Mutational analysis of a nanobody designed against ribosomal protein bS20

The nanobody covered a largely helical surface, rich in lysine and arginine, on small ribosomal subunit protein bS20 from Bacteria candidate phyla. All structures were modelled, so every effect on binding is a prediction rather than a measurement.

Target sequence: MPKSKSVLKRIRQNRKRYLENRSKKRRLRTMMKKLLTTDKREEAQKLLPMVQSIIDKSVQDRIIHKNTAARYKRKLYHHLASLP

Starting nanobody: EVQLVESGGGLVQPGGSLRLSCAASGFTDPPLLMAWFRQAPGKEREGVSGINLVFDDTYYADSVKGRFTISSDNAKNTVYLQMNSLRPEDTAVYYCARAKKYTEGVLDPSEYDYWGKGTLVTVSS

Predicted structure:
Amino acid sequence: MPKSKSVLKRIRQNRKRYLENRSKKRRLRTMMKKLLTTDKREEAQKLLPMVQSIIDKSVQDRIIHKNTAARYKRKLYHHLASLP
Amino acid sequence: EVQLVESGGGLVQPGGSLRLSCAASGFTDPPLLMAWFRQAPGKEREGVSGINLVFDDTYYADSVKGRFTISSDNAKNTVYLQMNSLRPEDTAVYYCARAKKYTEGVLDPSEYDYWGKGTLVTVSS
């Protein structure tokens, strides 16, 4: 069954979107891991605004649900509170 | 006082199944990383399976992939290990462990700070 030009275009667009979303999710996880592995309060506090911005953007881009974002933020805040 | 209590061990025939539970109590921080380790007589403690509770990622030693499944019930502060297709080589004391800090060394026992007393699993030939 031959595929139309419009079907082929949708296939390419879907693959591009999938790869972009995967990259955005990977960046979110990387930045969260960086903050969670930081042992010094001063360094964690410097990272927090950037990581929170990435979490919020990830909700806007529909990479994660707002409930997931809230759960992630709570883990980050708890980590900061545990540092001396 | 913080505590990890394993349960569900016992004697089972080869090919059988067991479900281990690890109940956590007394912890004031949210869990980040928990894992199951095992130690057979005369052998070193080895990683079996772990779960990253930040992202809900699961990890398995090659020797148990496809036979064991780790899961969690955060409402009950409990982590489970479903062990299927058990073999005599799986005979060991199984330990639940919890890391104090976030780490990528999920199956590395040196990354874990809190340990249960263990539950014995015997797979008879």

Residues were numbered sequentially along each chain, without an antibody numbering scheme. Of the nanobody's three binding loops, CDR1 lay against target K75 and H78, CDR2 spanned the helical stretches bearing target R29 and R71, and CDR3 reached from target K33 to D39. Each candidate was built from and compared with the template, the best design at that point.

With L32F/E104R, binding was predicted to be poorer. Binder L32 in CDR1 had made no steady contact, whereas E104 in CDR3 had formed a salt bridge with target K33. The candidate could not be placed reliably. Charge reversal was a plausible cause, but the mutations were not separated.

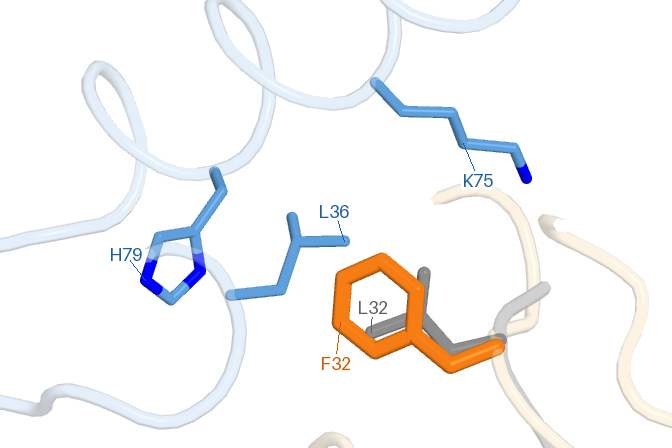
L32F is shown with target L36, K75 and H79, with the old side chain gray, the new one orange and target residues blue. Dashes in these pictures mark polar contacts in a single prediction; the description keeps to bonds found in a majority of the models.

L53F/E104R tended to leave predicted binding alone, and the template was kept. In CDR2, binder position 53 went from a backbone hydrogen bond with target K75 to a glancing contact. The salt bridge to target K33 disappeared, as did the packing of binder Y102 against target T37. These losses did not explain the neutral result.

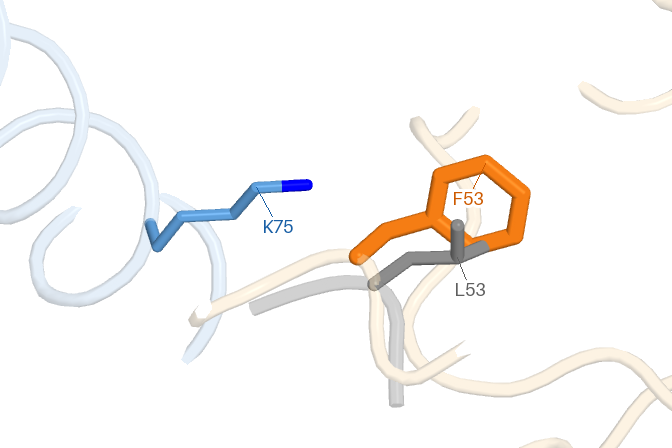
L53F is shown with target K75.

For P30N, the computed verdict was unfavorable. Binder P30 in CDR1 had rested against target H78, and the asparagine variant had no dependable pose. Losing the ring's packing without compensation may have been the cause.

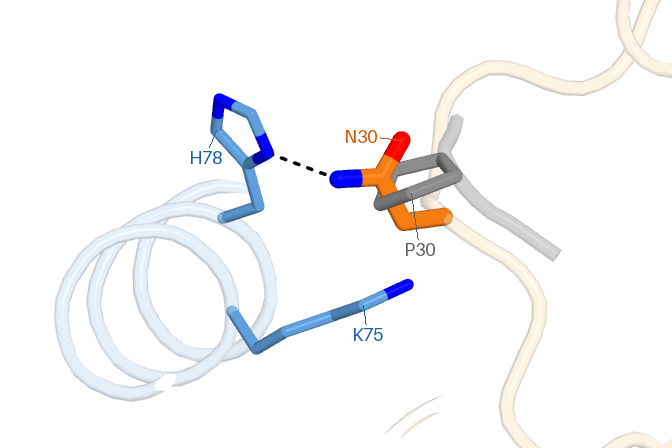
P30N is shown with target K75 and H78.

When Y102W entered the binder, predicted affinity fell sharply. The CDR3 tyrosine had packed against target K33, L36 and T37, and no convincing complex emerged with tryptophan. The larger ring probably fitted this site badly.

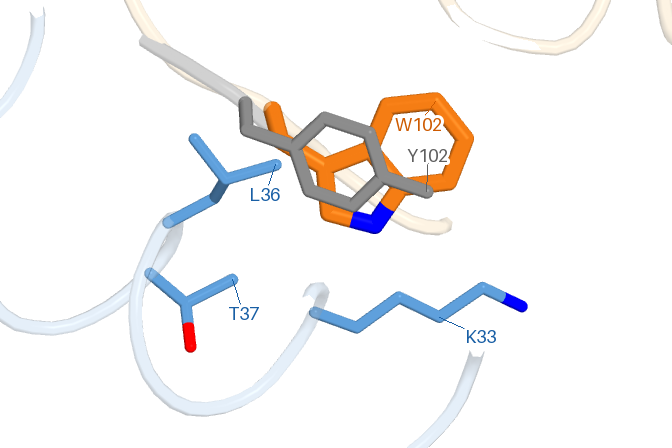
Y102W, laid onto the earlier pose, is shown with target K33, L36 and T37.

L53F/K101R/P109E seemed favorable to modelled binding and became the template. Binder F53 only grazed target R71 and K75, giving up the backbone hydrogen bond of L53. In CDR3, R101 kept the lysine's salt bridge to target D39, while position 109 had no steady contact before or after. Arginine can pair with a carboxylate through two hydrogen bonds, which may have helped, but no single mutation could be credited.

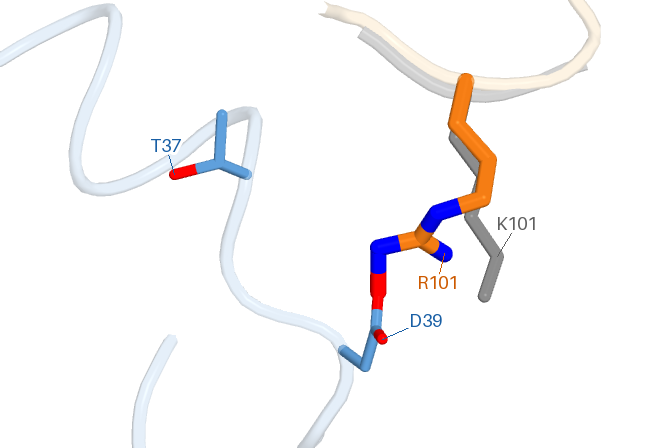
K101R is shown with target T37 and D39.

With P30H/V54A/Y102A, binding was expected to be far poorer. Binder V54 in CDR2 had packed against target L36 and made a backbone hydrogen bond to R71. The two alanines removed much of the bulk around target L36, while histidine replaced the proline beside target H78. Lost packing could explain why no reliable pose was found.

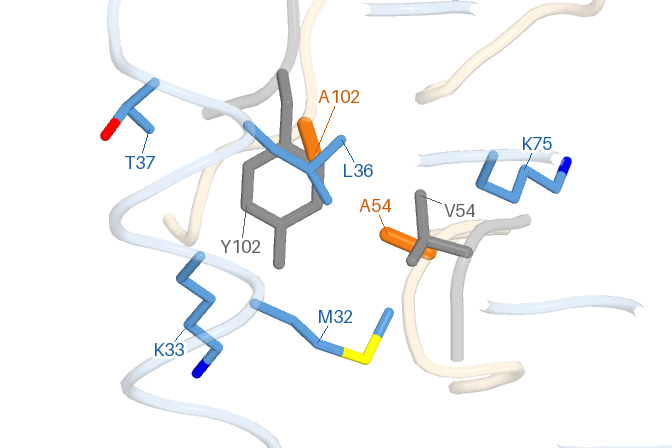
V54A and Y102A, laid onto the earlier pose, are shown with target M32, K33, L36, T37 and K75.

F55V/Y102F greatly worsened predicted binding. Binder F55 in CDR2 had lain against target R29, M32, K33 and Y72, whose side chains offer considerable nonpolar surface. Valine shortened that reach, and Y102F removed a hydroxyl from the ring beside target K33, L36 and T37. Either might have left the placement uncertain.

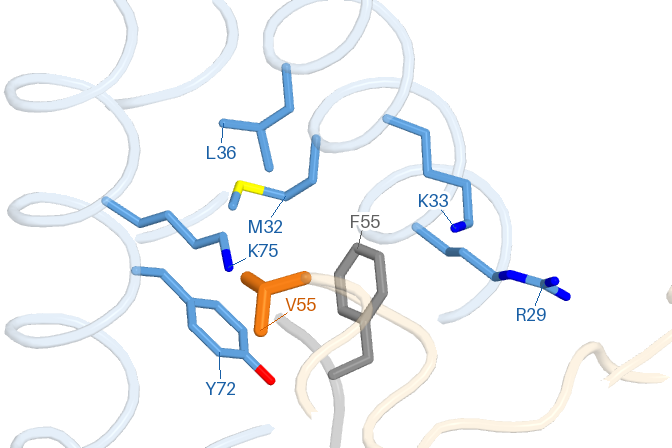
F55V is shown with target R29, M32, K33, L36, Y72 and K75.

For P31S/F53R/F55K, the computed verdict was strongly unfavorable. Binder P31 had made a backbone hydrogen bond to target K75, F53 had brushed target R71 and K75, and F55 had covered the patch around target M32. No credible pose remained, perhaps because two new positive charges faced a basic surface while serine loosened CDR1.

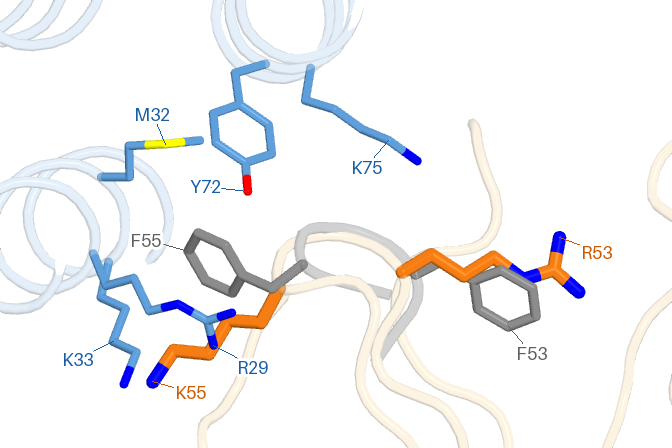
F55K and F53R, laid onto the earlier pose, are shown with target R29, M32, K33, Y72 and K75.

When P30V/F55M was introduced, predicted affinity dropped steeply. The rings that had met target H78 and the M32 patch were both replaced, and the binder could not be positioned with confidence. Both new side chains were nonpolar, suggesting that shape mattered at one or both sites.

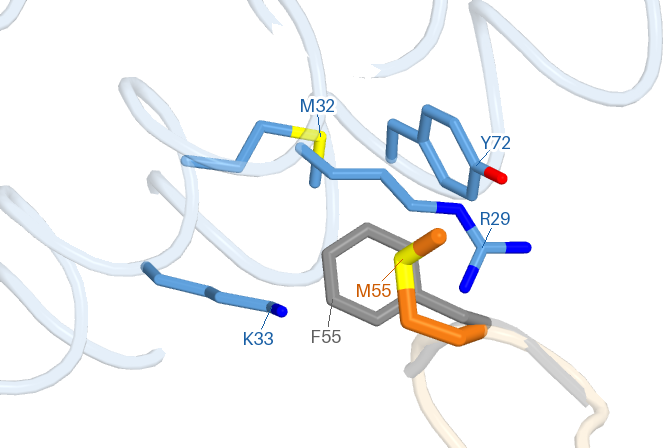
F55M, laid onto the earlier pose, is shown with target R29, M32, K33 and Y72.

F55L/R101K appeared highly unfavorable to modelled binding and gave no trustworthy pose. Lysine at binder position 101 had already bridged to target D39 in the starting design, so suspicion fell mainly on leucine, which could not offer the M32 patch a flat aromatic face.

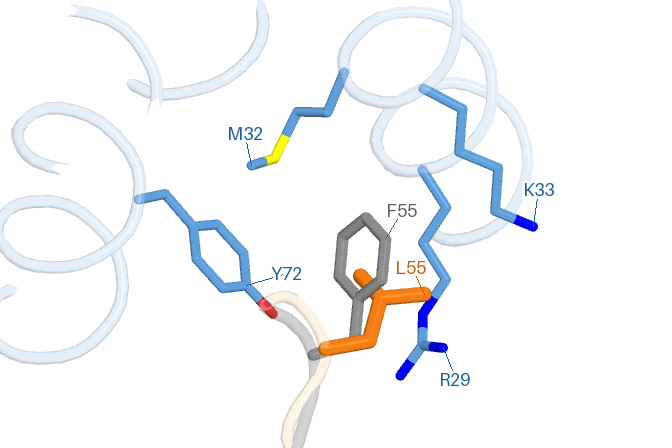
F55L, laid onto the earlier pose, is shown with target R29, M32, K33 and Y72.

P30G/L32F made predicted binding stronger, and both mutations were carried forward. Glycine traded the proline's packing against target H78 for light contact with K75 and H78. Binder position 32, previously disengaged, now packed against target K75, H78 and H79. Glycine may have let the loop bring this ring into place, although its role was not isolated. The earlier setback with L32F could have reflected E104R or the retained proline.

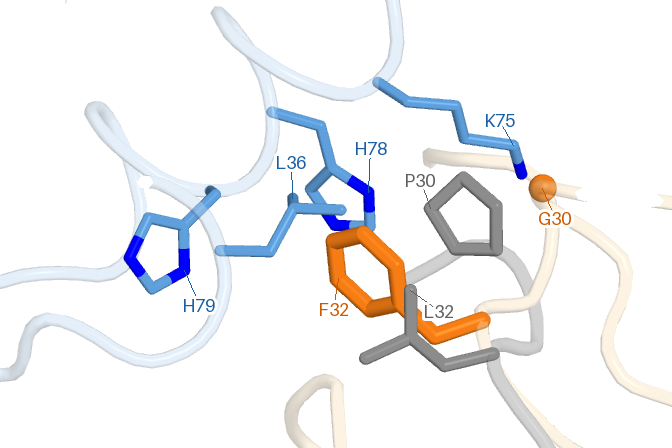
L32F and P30G are shown with target L36, K75, H78 and H79.

With G105R, binding was predicted to be better, and this candidate became the template. Neither residue at this CDR3 position touched the target consistently, so direct contacts did not explain the gain. An effect on loop conformation was one possibility.

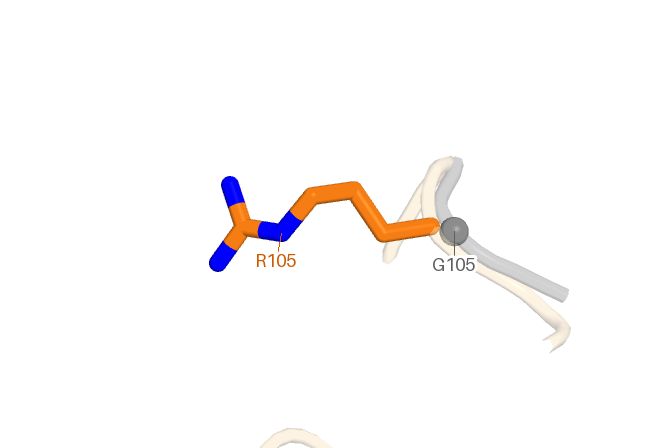
G105R is shown with no target residue close enough to be drawn.

Once F32R/V54A/Y102S was made, binding was expected to be far poorer. Arginine replaced the ring lying against target K75, H78 and H79, while alanine and serine shrank the two side chains covering target L36. Repulsion and lost packing could both have contributed to the lack of a settled pose.

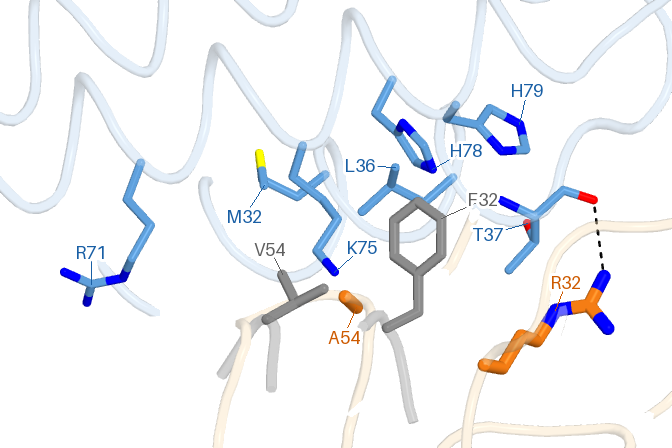
V54A and F32R are shown with target L36, R71, K75, H78 and H79.

E104R alone severely worsened computed binding. The binder's glutamate had both packed against target K33 and formed a salt bridge with it, whereas arginine lay against target T37. A bridge from binder D56 to target R71 was also lost, although binder F55 regained a lapsed contact with target Y72. The charge pairs probably mattered here, but the neutral result with L53F/E104R suggested that the cost depended on the surrounding sequence.

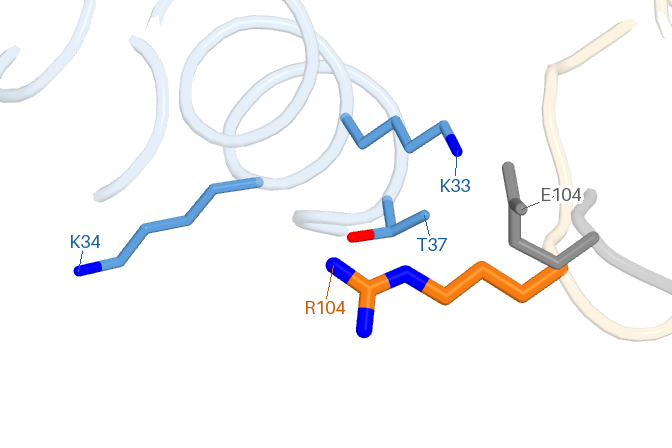
E104R is shown with target K33, K34 and T37.

For R101K/E104L, the predicted verdict was strongly unfavorable. Binder K101 still paired with target D39, but leucine only skimmed target K33 and T37. Again binder D56 lost target R71 and binder F55 recovered target Y72. Since leucine is uncharged, the missing carboxylate offered an explanation shared with E104R.

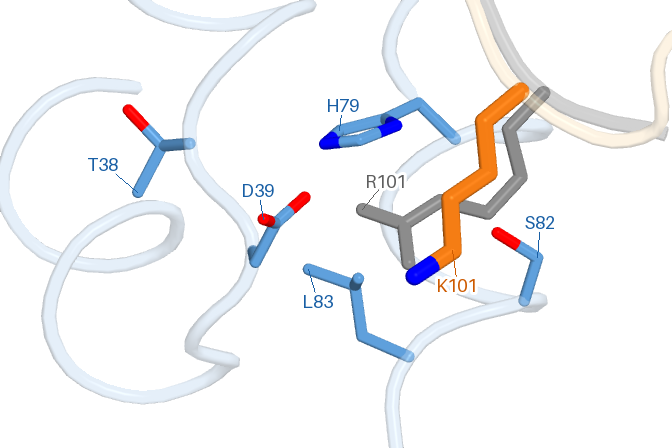
R101K is shown with target T38, D39, H79, S82 and L83.

When R101K/E104Q/E109P was introduced, modelled affinity fell steeply. Binder K101 and Q104 kept only faint contact with target D39 and K33, respectively, and position 109 remained disengaged. Glutamine resembles glutamate in size but lacks its charge, and the two lost salt bridges were the likely cause.

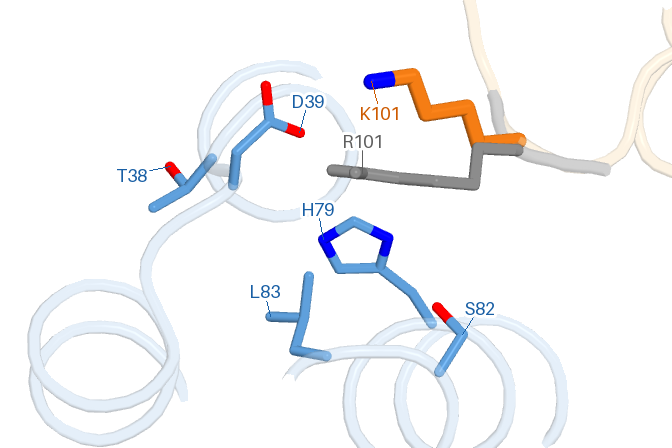
R101K is shown with target T38, D39, H79, S82 and L83.

F55K/R101Q seemed highly unfavorable to predicted binding. Lysine replaced the ring on target R29, M32 and K33, and glutamine removed the charge paired with target D39. Either could account for the absence of a reliable pose.

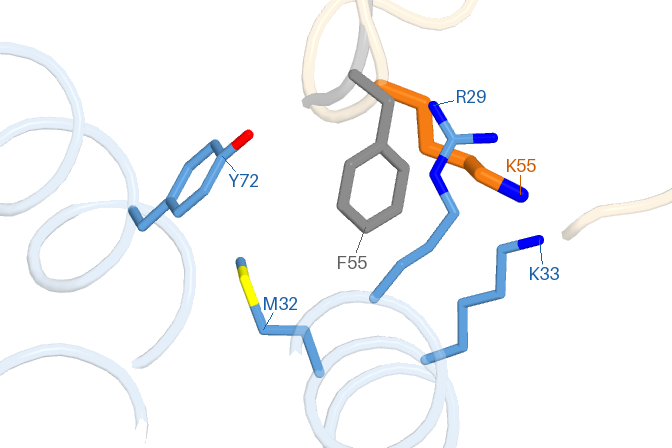
F55K, laid onto the earlier pose, is shown with target R29, M32, K33 and Y72.

K100S made little difference to computed binding, and the template was kept. Neither side chain at this CDR3 position made lasting contact with the target, which probably explained the tolerance. Binder F55 regained target Y72 without evident benefit.

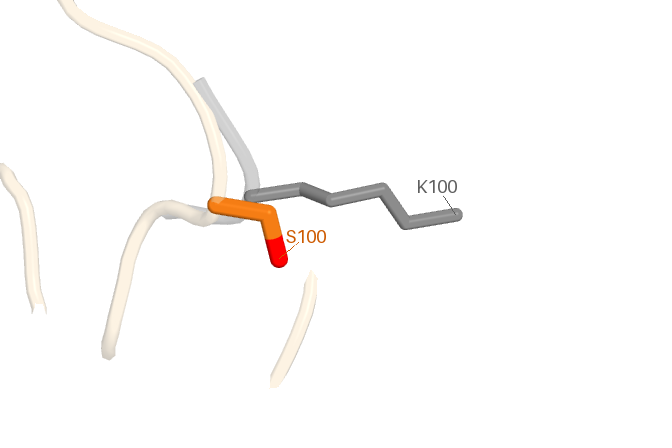
K100S is shown with no target residue close enough to be drawn.

The best design overall carried P30G/L32F/L53F/K101R/G105R/P109E. It was predicted to bind far better than the starting nanobody, with moderate confidence in its modelled interface.

Final nanobody: EVQLVESGGGLVQPGGSLRLSCAASGFTDGPFLMAWFRQAPGKEREGVSGINFVFDDTYYADSVKGRFTISSDNAKNTVYLQMNSLRPEDTAVYYCARAKRYTERVLDESEYDYWGKGTLVTVSS

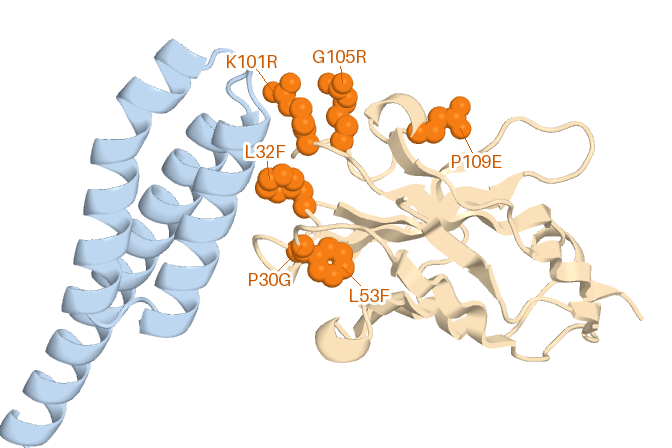
The final complex is shown with the target pale blue, the binder pale orange and side chains differing from the start as orange spheres.

Against this target, the predictions favored a binder with nonpolar packing bordered by complementary charges. The packing came from aromatic F32 on target K75, H78 and H79, aromatic F55 on target R29, M32 and K33, and branched V54 with aromatic Y102 around target L36. The backbones of binder P31 and V54 hydrogen-bonded to target K75 and R71. Acidic binder residues D56, D57 and E104 paired with target R71, R29 and K33, respectively, and basic binder R101 with target D39. The predictions disfavored tryptophan at binder position 102 and, in the final template, loss of the acid at 104. They also argued against shrinking V54 or Y102 and against aliphatic or basic replacements for F55, although those mutations were only tested alongside others.